The target is the chloroplastic FAD synthetase 1 (RIBF1) of Arabidopsis thaliana. Its site combines an aromatic patch with short helical segments and loops rich in lysine and arginine.

Target sequence: AEGLSPVAGGIVALGKFDALHIGHRELAIQAARIGTPYLLSFVGLAEVLGWKPRAPIVAKCDRKRVLSSWASYCGNIAPVEFEIEFASVRHLNPQQFVEKLSRELRVCGVVAGENYRFGYRASGDASELVRLCKDFGISAYIINSVMDKNQVSVNTEEEDSKSKERGQVSSTRVRHALAAGDVRYVTELLGRPHRVISRTRTQDLTSKRGRISLQTSSLLNLPPGNGVYKACSLIVGDKHPISCKVIVDTSNLYIETEEERFHNSDESQEFQLLGIEFG

Starting minibinder, 81 residues in three helices: SPELRDLVQEYMELAEELRKLAKETGDELLKQAAEKISEAIDLLTRAYEIDEGDWELLDLVFEAMQLLDEAKRLIEQAVKT

Here is the predicted structure of the unmutated complex.
Amino acid sequence: AEGLSPVAGGIVALGKFDALHIGHRELAIQAARIGTPYLLSFVGLAEVLGWKPRAPIVAKCDRKRVLSSWASYCGNIAPVEFEIEFASVRHLNPQQFVEKLSRELRVCGVVAGENYRFGYRASGDASELVRLCKDFGISAYIINSVMDKNQVSVNTEEEDSKSKERGQVSSTRVRHALAAGDVRYVTELLGRPHRVISRTRTQDLTSKRGRISLQTSSLLNLPPGNGVYKACSLIVGDKHPISCKVIVDTSNLYIETEEERFHNSDESQEFQLLGIEFG
Amino acid sequence: SPELRDLVQEYMELAEELRKLAKETGDELLKQAAEKISEAIDLLTRAYEIDEGDWELLDLVFEAMQLLDEAKRLIEQAVKT
């Protein structure tokens, strides 16, 4: 074999796949209808900017679980994520980026949303992607936004503002919904309950007075805003989820279960991953 | 390394100080500098809040830094007079 890249011959979805929301899922579905689906993710943006990294929407260790759950939508083929360091591509113009896709990565096709921007100074748009892909022998498929546009064709502009506010799904909208504590809306945007992962000392999983107390600094991804969440699930390893109530405040996250089942794995590991699903 | 939110707050304070001084002195260069800093703050705030694309985010930050450089030049020019 001539040094094939991991995505060679595949159909690559292009975008920013931080949330893995239903819009991202749609790109993967469309890629799977054409060929072997991949997501092309950039990593290291915070390092390029010189900023502290923000908490991700989906914990890195949880991304494979989420993508595996998409197999049922993708013809029983879970899309595979391929990561590129953003520093290695941030200076490429649109033509150079498509050349990289064709000649280095050897992708067969790409799928992108209609608002996709790429290349240095974000100078490439969806129509440029299509044109350049044609020049380099790559198929390109532009996916229209799934926004509800009913009100623009026949309805008045004074239609229900809630319908307008539920427009195109986006990572920004997910972050705002999380901050507001609107976990039901987050579930709609993500197509799944939001799962927060904690890297927790085994000793801290011992309940005190009917609750487990975790520091928010132990969380690997973005929790919902301060509040009380009654319909949650605690996930420890492969065990059956445990129904719980979760209280989120600025510094701490408290987990209370009605059955007082606070025991976790008997393994002697110093740390364990704990999953908390909201909704 | 500083959090972006802290840097934005520092620039907001600077812009307000420049607006006060421009009003007191009538200095057009200080007024223009405050306007450029305010525009940069808007771009950085959007970059902090938006999570829609790596290329777009980097471009917003690049544009903000250009505006801050222009504001610096205007302030330096005003000080010389």
């Amino acid at each position: 074999a001539e040094g094939l890249s991991p995505v060679a011959g595949g159909i690559v979805a292009l975008g920013k796949f931080d949330a893995l929301h239903i819009g991202h899922r749609e790109l993967a579905i469309q890629a799977a209808r054409i060929g072997t689906p991949y997501l092309l993710s950039f990593v290291g943006l915070a390092e390029v900017l010189g900023w502290k990294p923000r908490a991700p929407i989906v914990a890195k260790c949880d991304r494979k679980r989420v993508l595996s759950s998409w197999a049922s939508y993708c013809g029983n083929i879970a899309p595979v994520e391929f990561e590129i360091e953003f520093a290695s591509v941030r200076h490429l113009n649109p033509q150079q980026f498509v050349e990289k896709l064709s000649r280095e990565l050897r992708v067969c096709g790409v799928v992108a949303g209609e608002n996709y921007r790429f290349g240095y100074r974000a100078s490439g748009d969806a129509s440029e992607l299509v044109r350049l892909c044609k020049d380099f022998g790559i198929s390109a498929y532009i996916i229209n936004s799934v926004m509800d546009k009913n009100q623009v064709s026949v309805n008045t502009e004074e239609e229900d503002s809630k319908s307008k506010e539920r427009g195109q799904v986006s990572s920004t909208r997910v972050r705002h919904a999380l901050a507001a504590g609107d976990v039901r809306y987050v579930t709609e945007l993500l197509g799944r309950p939001h799962r927060v992962i904690s890297r927790t000392r085994t000793q801290d999983l011992t309940s005190k007075r009917g609750r487990i107390s975790l520091q928010t600094s132990s969380l690997l991804n973005l929790p919902p805003g301060n509040g009380v969440y009654k319909a949650c699930s605690l996930i420890v390893g492969d065990k059956h989820p445990i129904s719980c109530k979760v209280i989120v405040d600025t510094s701490n996250l408290y987990i209370e279960t009605e059955e007082e089942r606070f025991h976790n794995s008997d393994e002697s590991q110093e740390f364990q991953l704990l999953g908390i699903e909201f909704g | 390394s500083p959090e972006l939110r802290d840097l934005v707050q520092e620039y907001m304070e600077l812009a307000e100080e420049l607006r006060k001084l421009a009003k007191e002195t009538g200095d057009e260069l200080l007024k223009q500098a405050a306007e450029k800093i305010s525009e940069a703050i808007d771009l950085l705030t959007r970059a902090y809040e938006i999570d829609e694309g790596d290329w777009e985010l980097l471009d917003l930050v690049f544009e903000a830094m250009q505006l801050l450089d222009e504001a610096k030049r205007l302030i330096e020019q005003a000080v010389k007079t």

All structures and effects on binding are computational predictions, not measurements. Each design is made from the template, the best design so far.

The first design combines Leu4Phe and Glu52Gly. Leu4 rests against target Trp51, while Glu52, in the loop before helix 3, grazes target Lys16 and Ser170 to Thr172. The pair appears slightly detrimental to predicted binding. Phe4 still meets Trp51, and binder Asp51 trades its salt bridge with target Arg175 for hydrogen bonds to the target backbone. Neither change can be blamed individually.

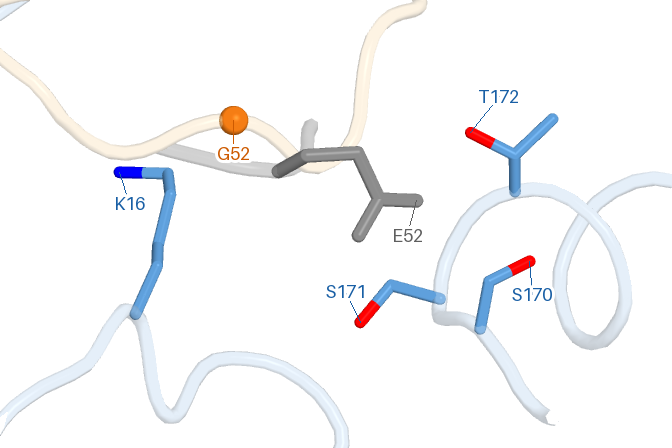
Glu52Gly beside target Lys16 and Ser170 to Thr172, with the old residue gray, the new orange and the target blue. Dashes in these pictures mark polar contacts in a single prediction; the description keeps to bonds found in a majority of the models.

Glu52Gly is next paired with Pro2Asp, at a proline that brushes target Lys52. When these are modeled, the complex is essentially unaffected. Asp2 forms a salt bridge with target Arg54, but bridges to target Lys52 and Arg175 disappear, perhaps canceling the gain.

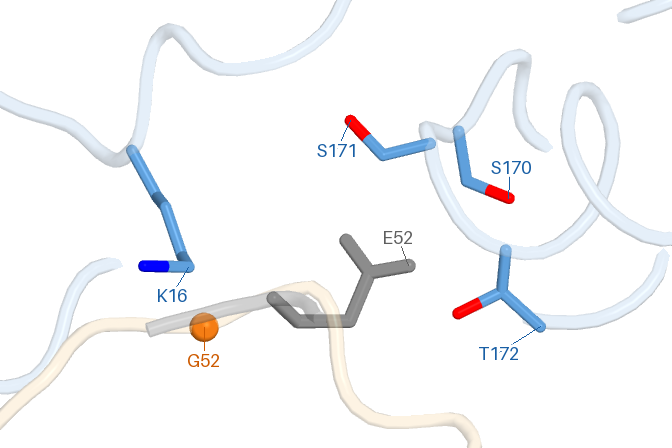
Glu52Gly near target Lys16, Ser170, Ser171 and Thr172.

Another design joins Glu52Gly to Leu58Ile, where the helix 3 leucine lies against target Phe86 and Arg90. With these introduced, predicted affinity falls. Ile58 reaches target Leu49 but leaves Arg90, and binder Phe62 loses target Arg121. A side chain branched near the backbone may fit poorly here.

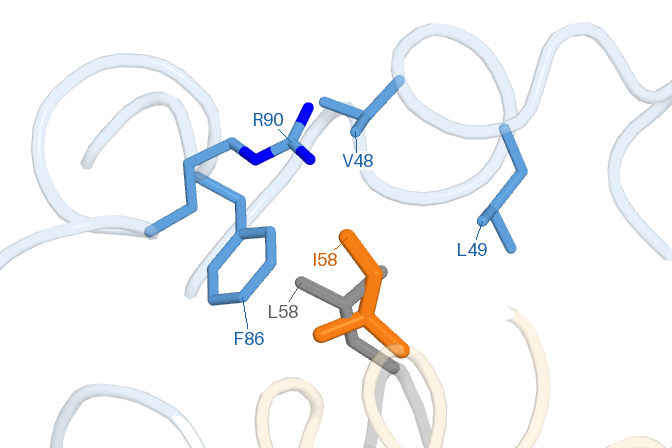
Leu58Ile among target Val48, Leu49, Phe86 and Arg90.

Glu52Gly then accompanies Gly53Ser, at a loop glycine that only skims target Lys16. This variant is predicted to bind slightly more avidly than the template. Ser53 hydrogen-bonds to the backbone of target Arg117, and binder Asp51 to target Ser170 through Thr172, plausibly anchoring the loop. Both changes are carried forward.

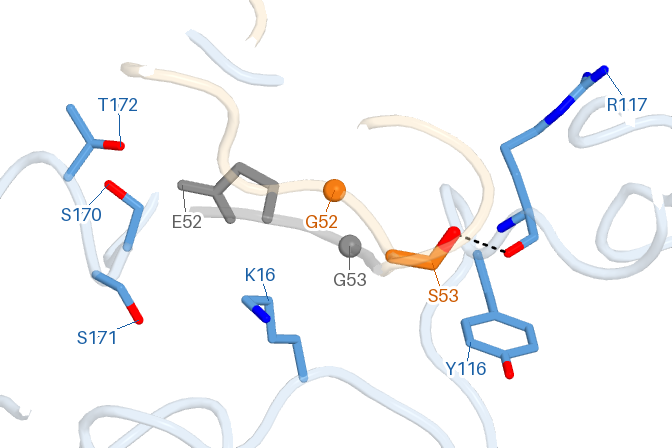
Glu52Gly and Gly53Ser with target Lys16, Tyr116, Arg117 and Ser170 to Thr172.

Ser53Gly removes the hydroxyl bonded to target Arg117, while Phe62Met replaces a helix 3 ring lying against target Arg121. Predicted binding is about unchanged, and the template stays. Both contacts vanish, though binder Asp54 gains target Phe42, which may compensate.

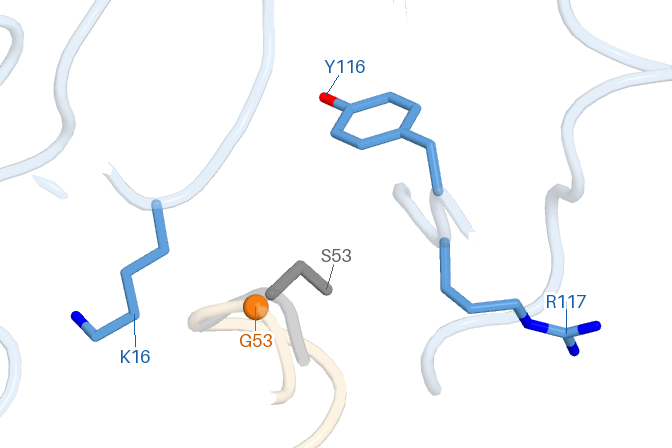
Ser53Gly beside target Lys16, Tyr116 and Arg117.

Ser53Gly recurs with Leu58Phe and Phe62Glu. In the template, Leu58 touches target Val48, Phe86 and Arg90, and Phe62 touches target Arg121. This design is expected to bind about as tightly as the template. Phe58 adds target Leu49 and Tyr120, and Glu62 hydrogen-bonds to that tyrosine, possibly offsetting the hydrogen bonds lost from the loop.

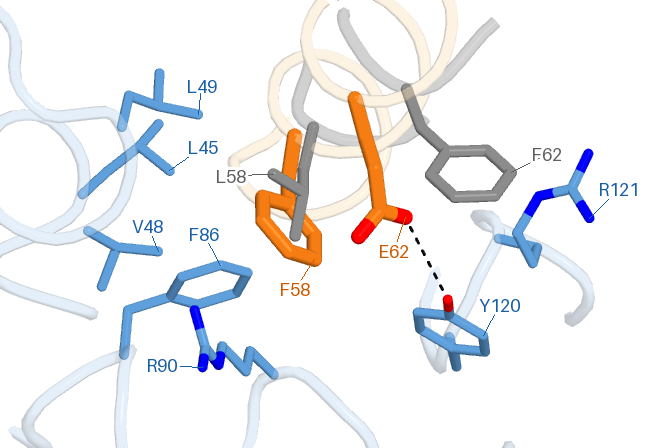
Leu58Phe and Phe62Glu with target Val48, Leu49, Phe86, Arg90, Tyr120 and Arg121.

Ser1Lys, Ser53Thr and Phe62Met alter residues that respectively graze Lys52, bond to Arg117 and rest on Arg121 of the target. The combination appears beneficial to predicted binding and becomes the template. Lys1 lies against target Trp51, and Thr53 keeps the backbone hydrogen bond while reaching target Tyr116, presumably through its extra methyl group. Met62 hardly engages the target and brought no evident gain earlier, so positions 1 and 53 are the likelier contributors.

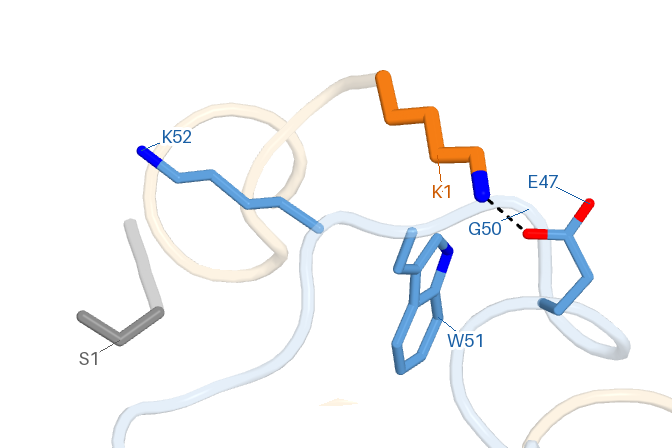
Ser1Lys near target Glu47, Gly50, Trp51 and Lys52, with the old binder laid onto the new pose.

Lys1Ser, Thr53Gly and Met62Phe replace the lysine on target Trp51, the threonine on target Tyr116 and Arg117, and the methionine near target Tyr120. When they are modeled, the complex is destabilized. Ser1 still touches Trp51 and Phe62 regains target Arg121, so the threonine's lost contacts are the most plausible cause.

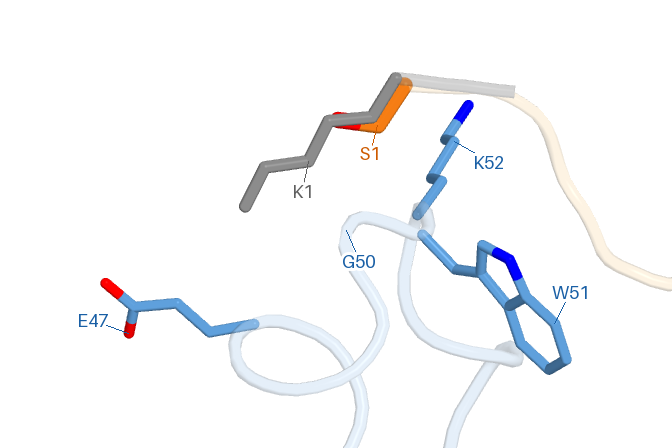
Lys1Ser beside target Glu47, Gly50, Trp51 and Lys52.

Val61Ala shortens a helix 3 side chain that meets target Leu49 and Trp51. With it introduced, computed affinity holds steady, and valine is retained. Ala61 keeps only Trp51, but binder Leu58 and Met65 pick up Leu49 and Trp51, suggesting that neighbors can cover for it.

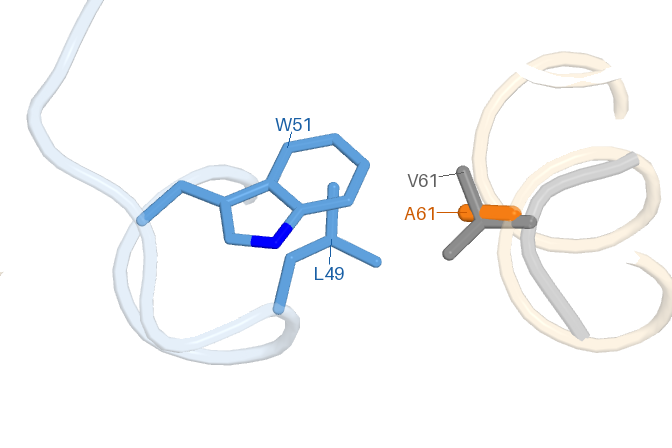
Val61Ala with target Leu49 and Trp51.

Lys1Ser and Thr53Gly, at the contacts with target Trp51, Tyr116 and Arg117, are now combined with Met62Leu, near target Tyr120. The variant is predicted to bind less avidly than the template. Leu62 only skirts the target, and Gly53 again lacks the threonine's contacts, reinforcing the inference that the loop anchor matters.

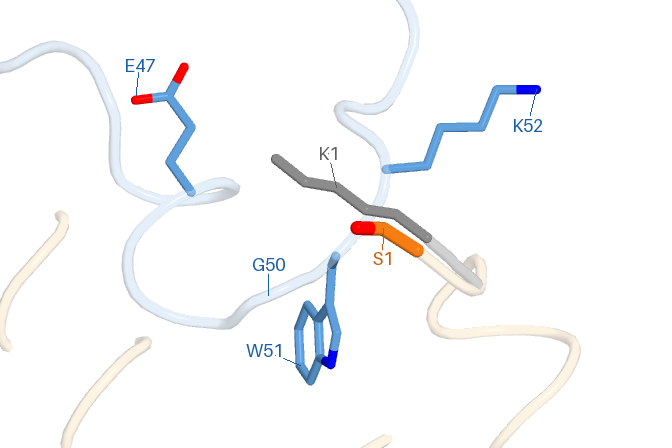
Lys1Ser near target Glu47 and Gly50 to Lys52.

Asp6Glu lengthens a helix 1 residue with no lasting target contact. Predicted binding is essentially unchanged. Glu6 also stays clear, and although binder Lys1 and Glu3 lose target Trp51 and Lys52, those terminal contacts seem dispensable.

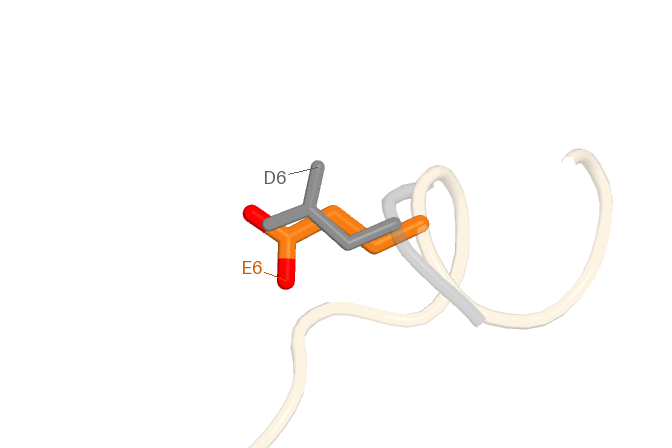
Asp6Glu, with no target residue close enough to draw.

Glu39Gln and Asp42Gln in helix 2, with Gln66Glu in helix 3, alter residues that make no consistent target contact. The design is expected to bind about as tightly as the template, which is kept. Glu66 forms a salt bridge with target Arg121, perhaps balanced by lost polar contacts with target Lys52, Ser170 and His176.

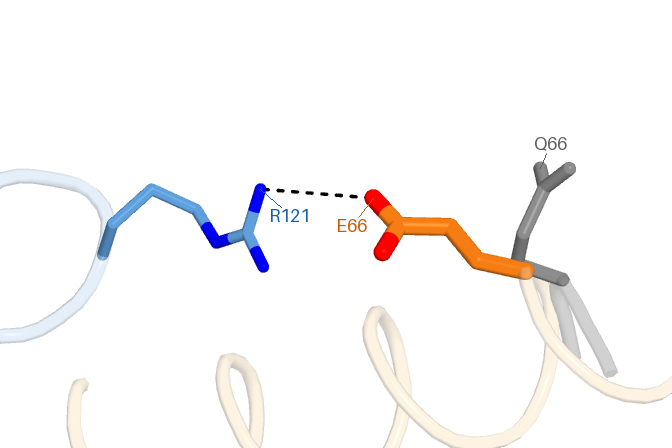
Gln66Glu beside target Arg121.

Gln66Glu is also tried with Gln32Arg in helix 2 and Leu57Ile in helix 3. Of the old residues, only Leu57 engages the target, at Leu45. The set appears beneficial to predicted binding and is carried forward. Ile57 touches target Lys16 as well as Leu45, Glu66 again pairs with target Arg121, and Arg32 stays off the interface. Since Glu66 gave no net gain before, Ile57 may fit better, though no design isolates it.

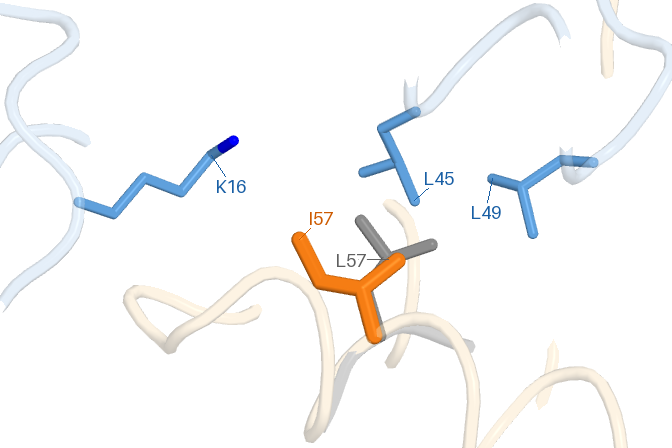
Leu57Ile among target Lys16, Leu45 and Leu49.

Lys1Arg changes the lysine resting on target Trp51, and Thr45Leu a helix 2 residue without a regular target partner. When both are modeled, the complex is about as stable as before. Arg1 adds a salt bridge to target Glu47 and a hydrogen bond to the Trp51 backbone, while binder Leu45 remains unengaged. The contacts do not explain why no gain follows.

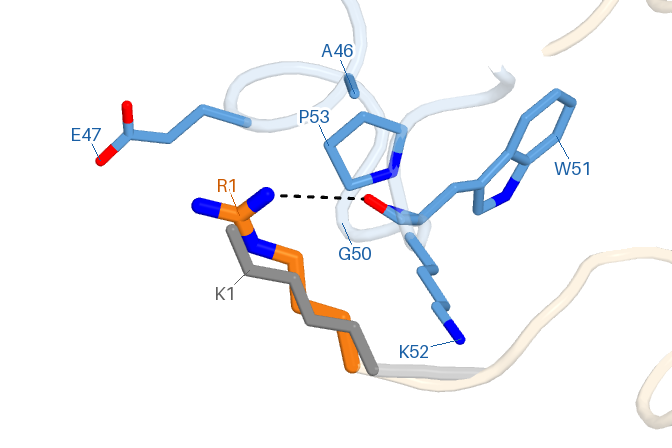
Lys1Arg with target Ala46, Glu47 and Gly50 to Pro53.

Glu3Asp shortens the acid paired with target Lys52, and Lys72Met alters a helix 3 position outside the interface. With these introduced, predicted affinity holds steady. Asp3 loses the salt bridge, again suggesting that this pairing contributes little.

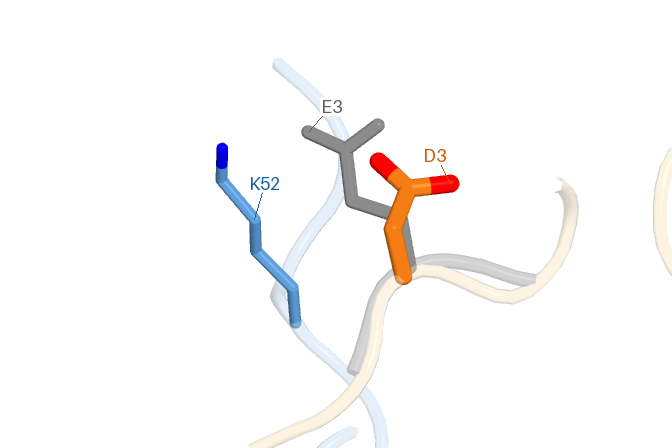
Glu3Asp beside target Lys52.

The best design overall carries Ser1Lys, Gln32Arg, Glu52Gly, Gly53Thr, Leu57Ile, Phe62Met and Gln66Glu. It is predicted to bind far better than the starting design, and its interface is modeled with confidence.

Final sequence: KPELRDLVQEYMELAEELRKLAKETGDELLKRAAEKISEAIDLLTRAYEIDGTDWEILDLVMEAMELLDEAKRLIEQAVKT

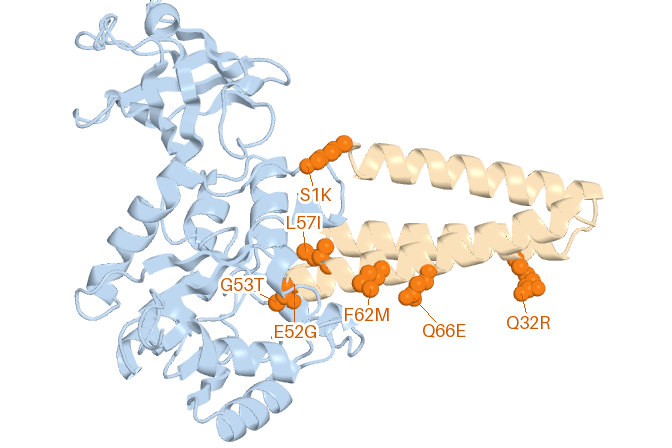
The final complex, with the target pale blue, the binder pale orange and side chains that differ from the start as orange spheres.

Against this target, the predictions favor a hydrophobic face on helix 3. Binder Trp55, never varied, sits among target Phe42, Phe86, Phe97 and Phe118, while Ile57, Leu58 and Val61 cover target Leu45, Val48, Leu49 and Trp51. Acidic residues flank this face, with Asp54 meeting target Lys16, and Asp59 and Glu66 meeting target Arg121.

In the preceding loop, the favored arrangement is Asp51 against target Ser170 and Ser171, glycine at 52, and threonine at 53 to touch target Tyr116 and bond to the Arg117 backbone. Binder position 62 seems tolerant, and extra salt bridges near the amino terminus bring no predicted gain. The predictions argue against replacing Thr53 with glycine, against isoleucine at 58 and, more weakly, against phenylalanine at 4, although each was tested only alongside other changes.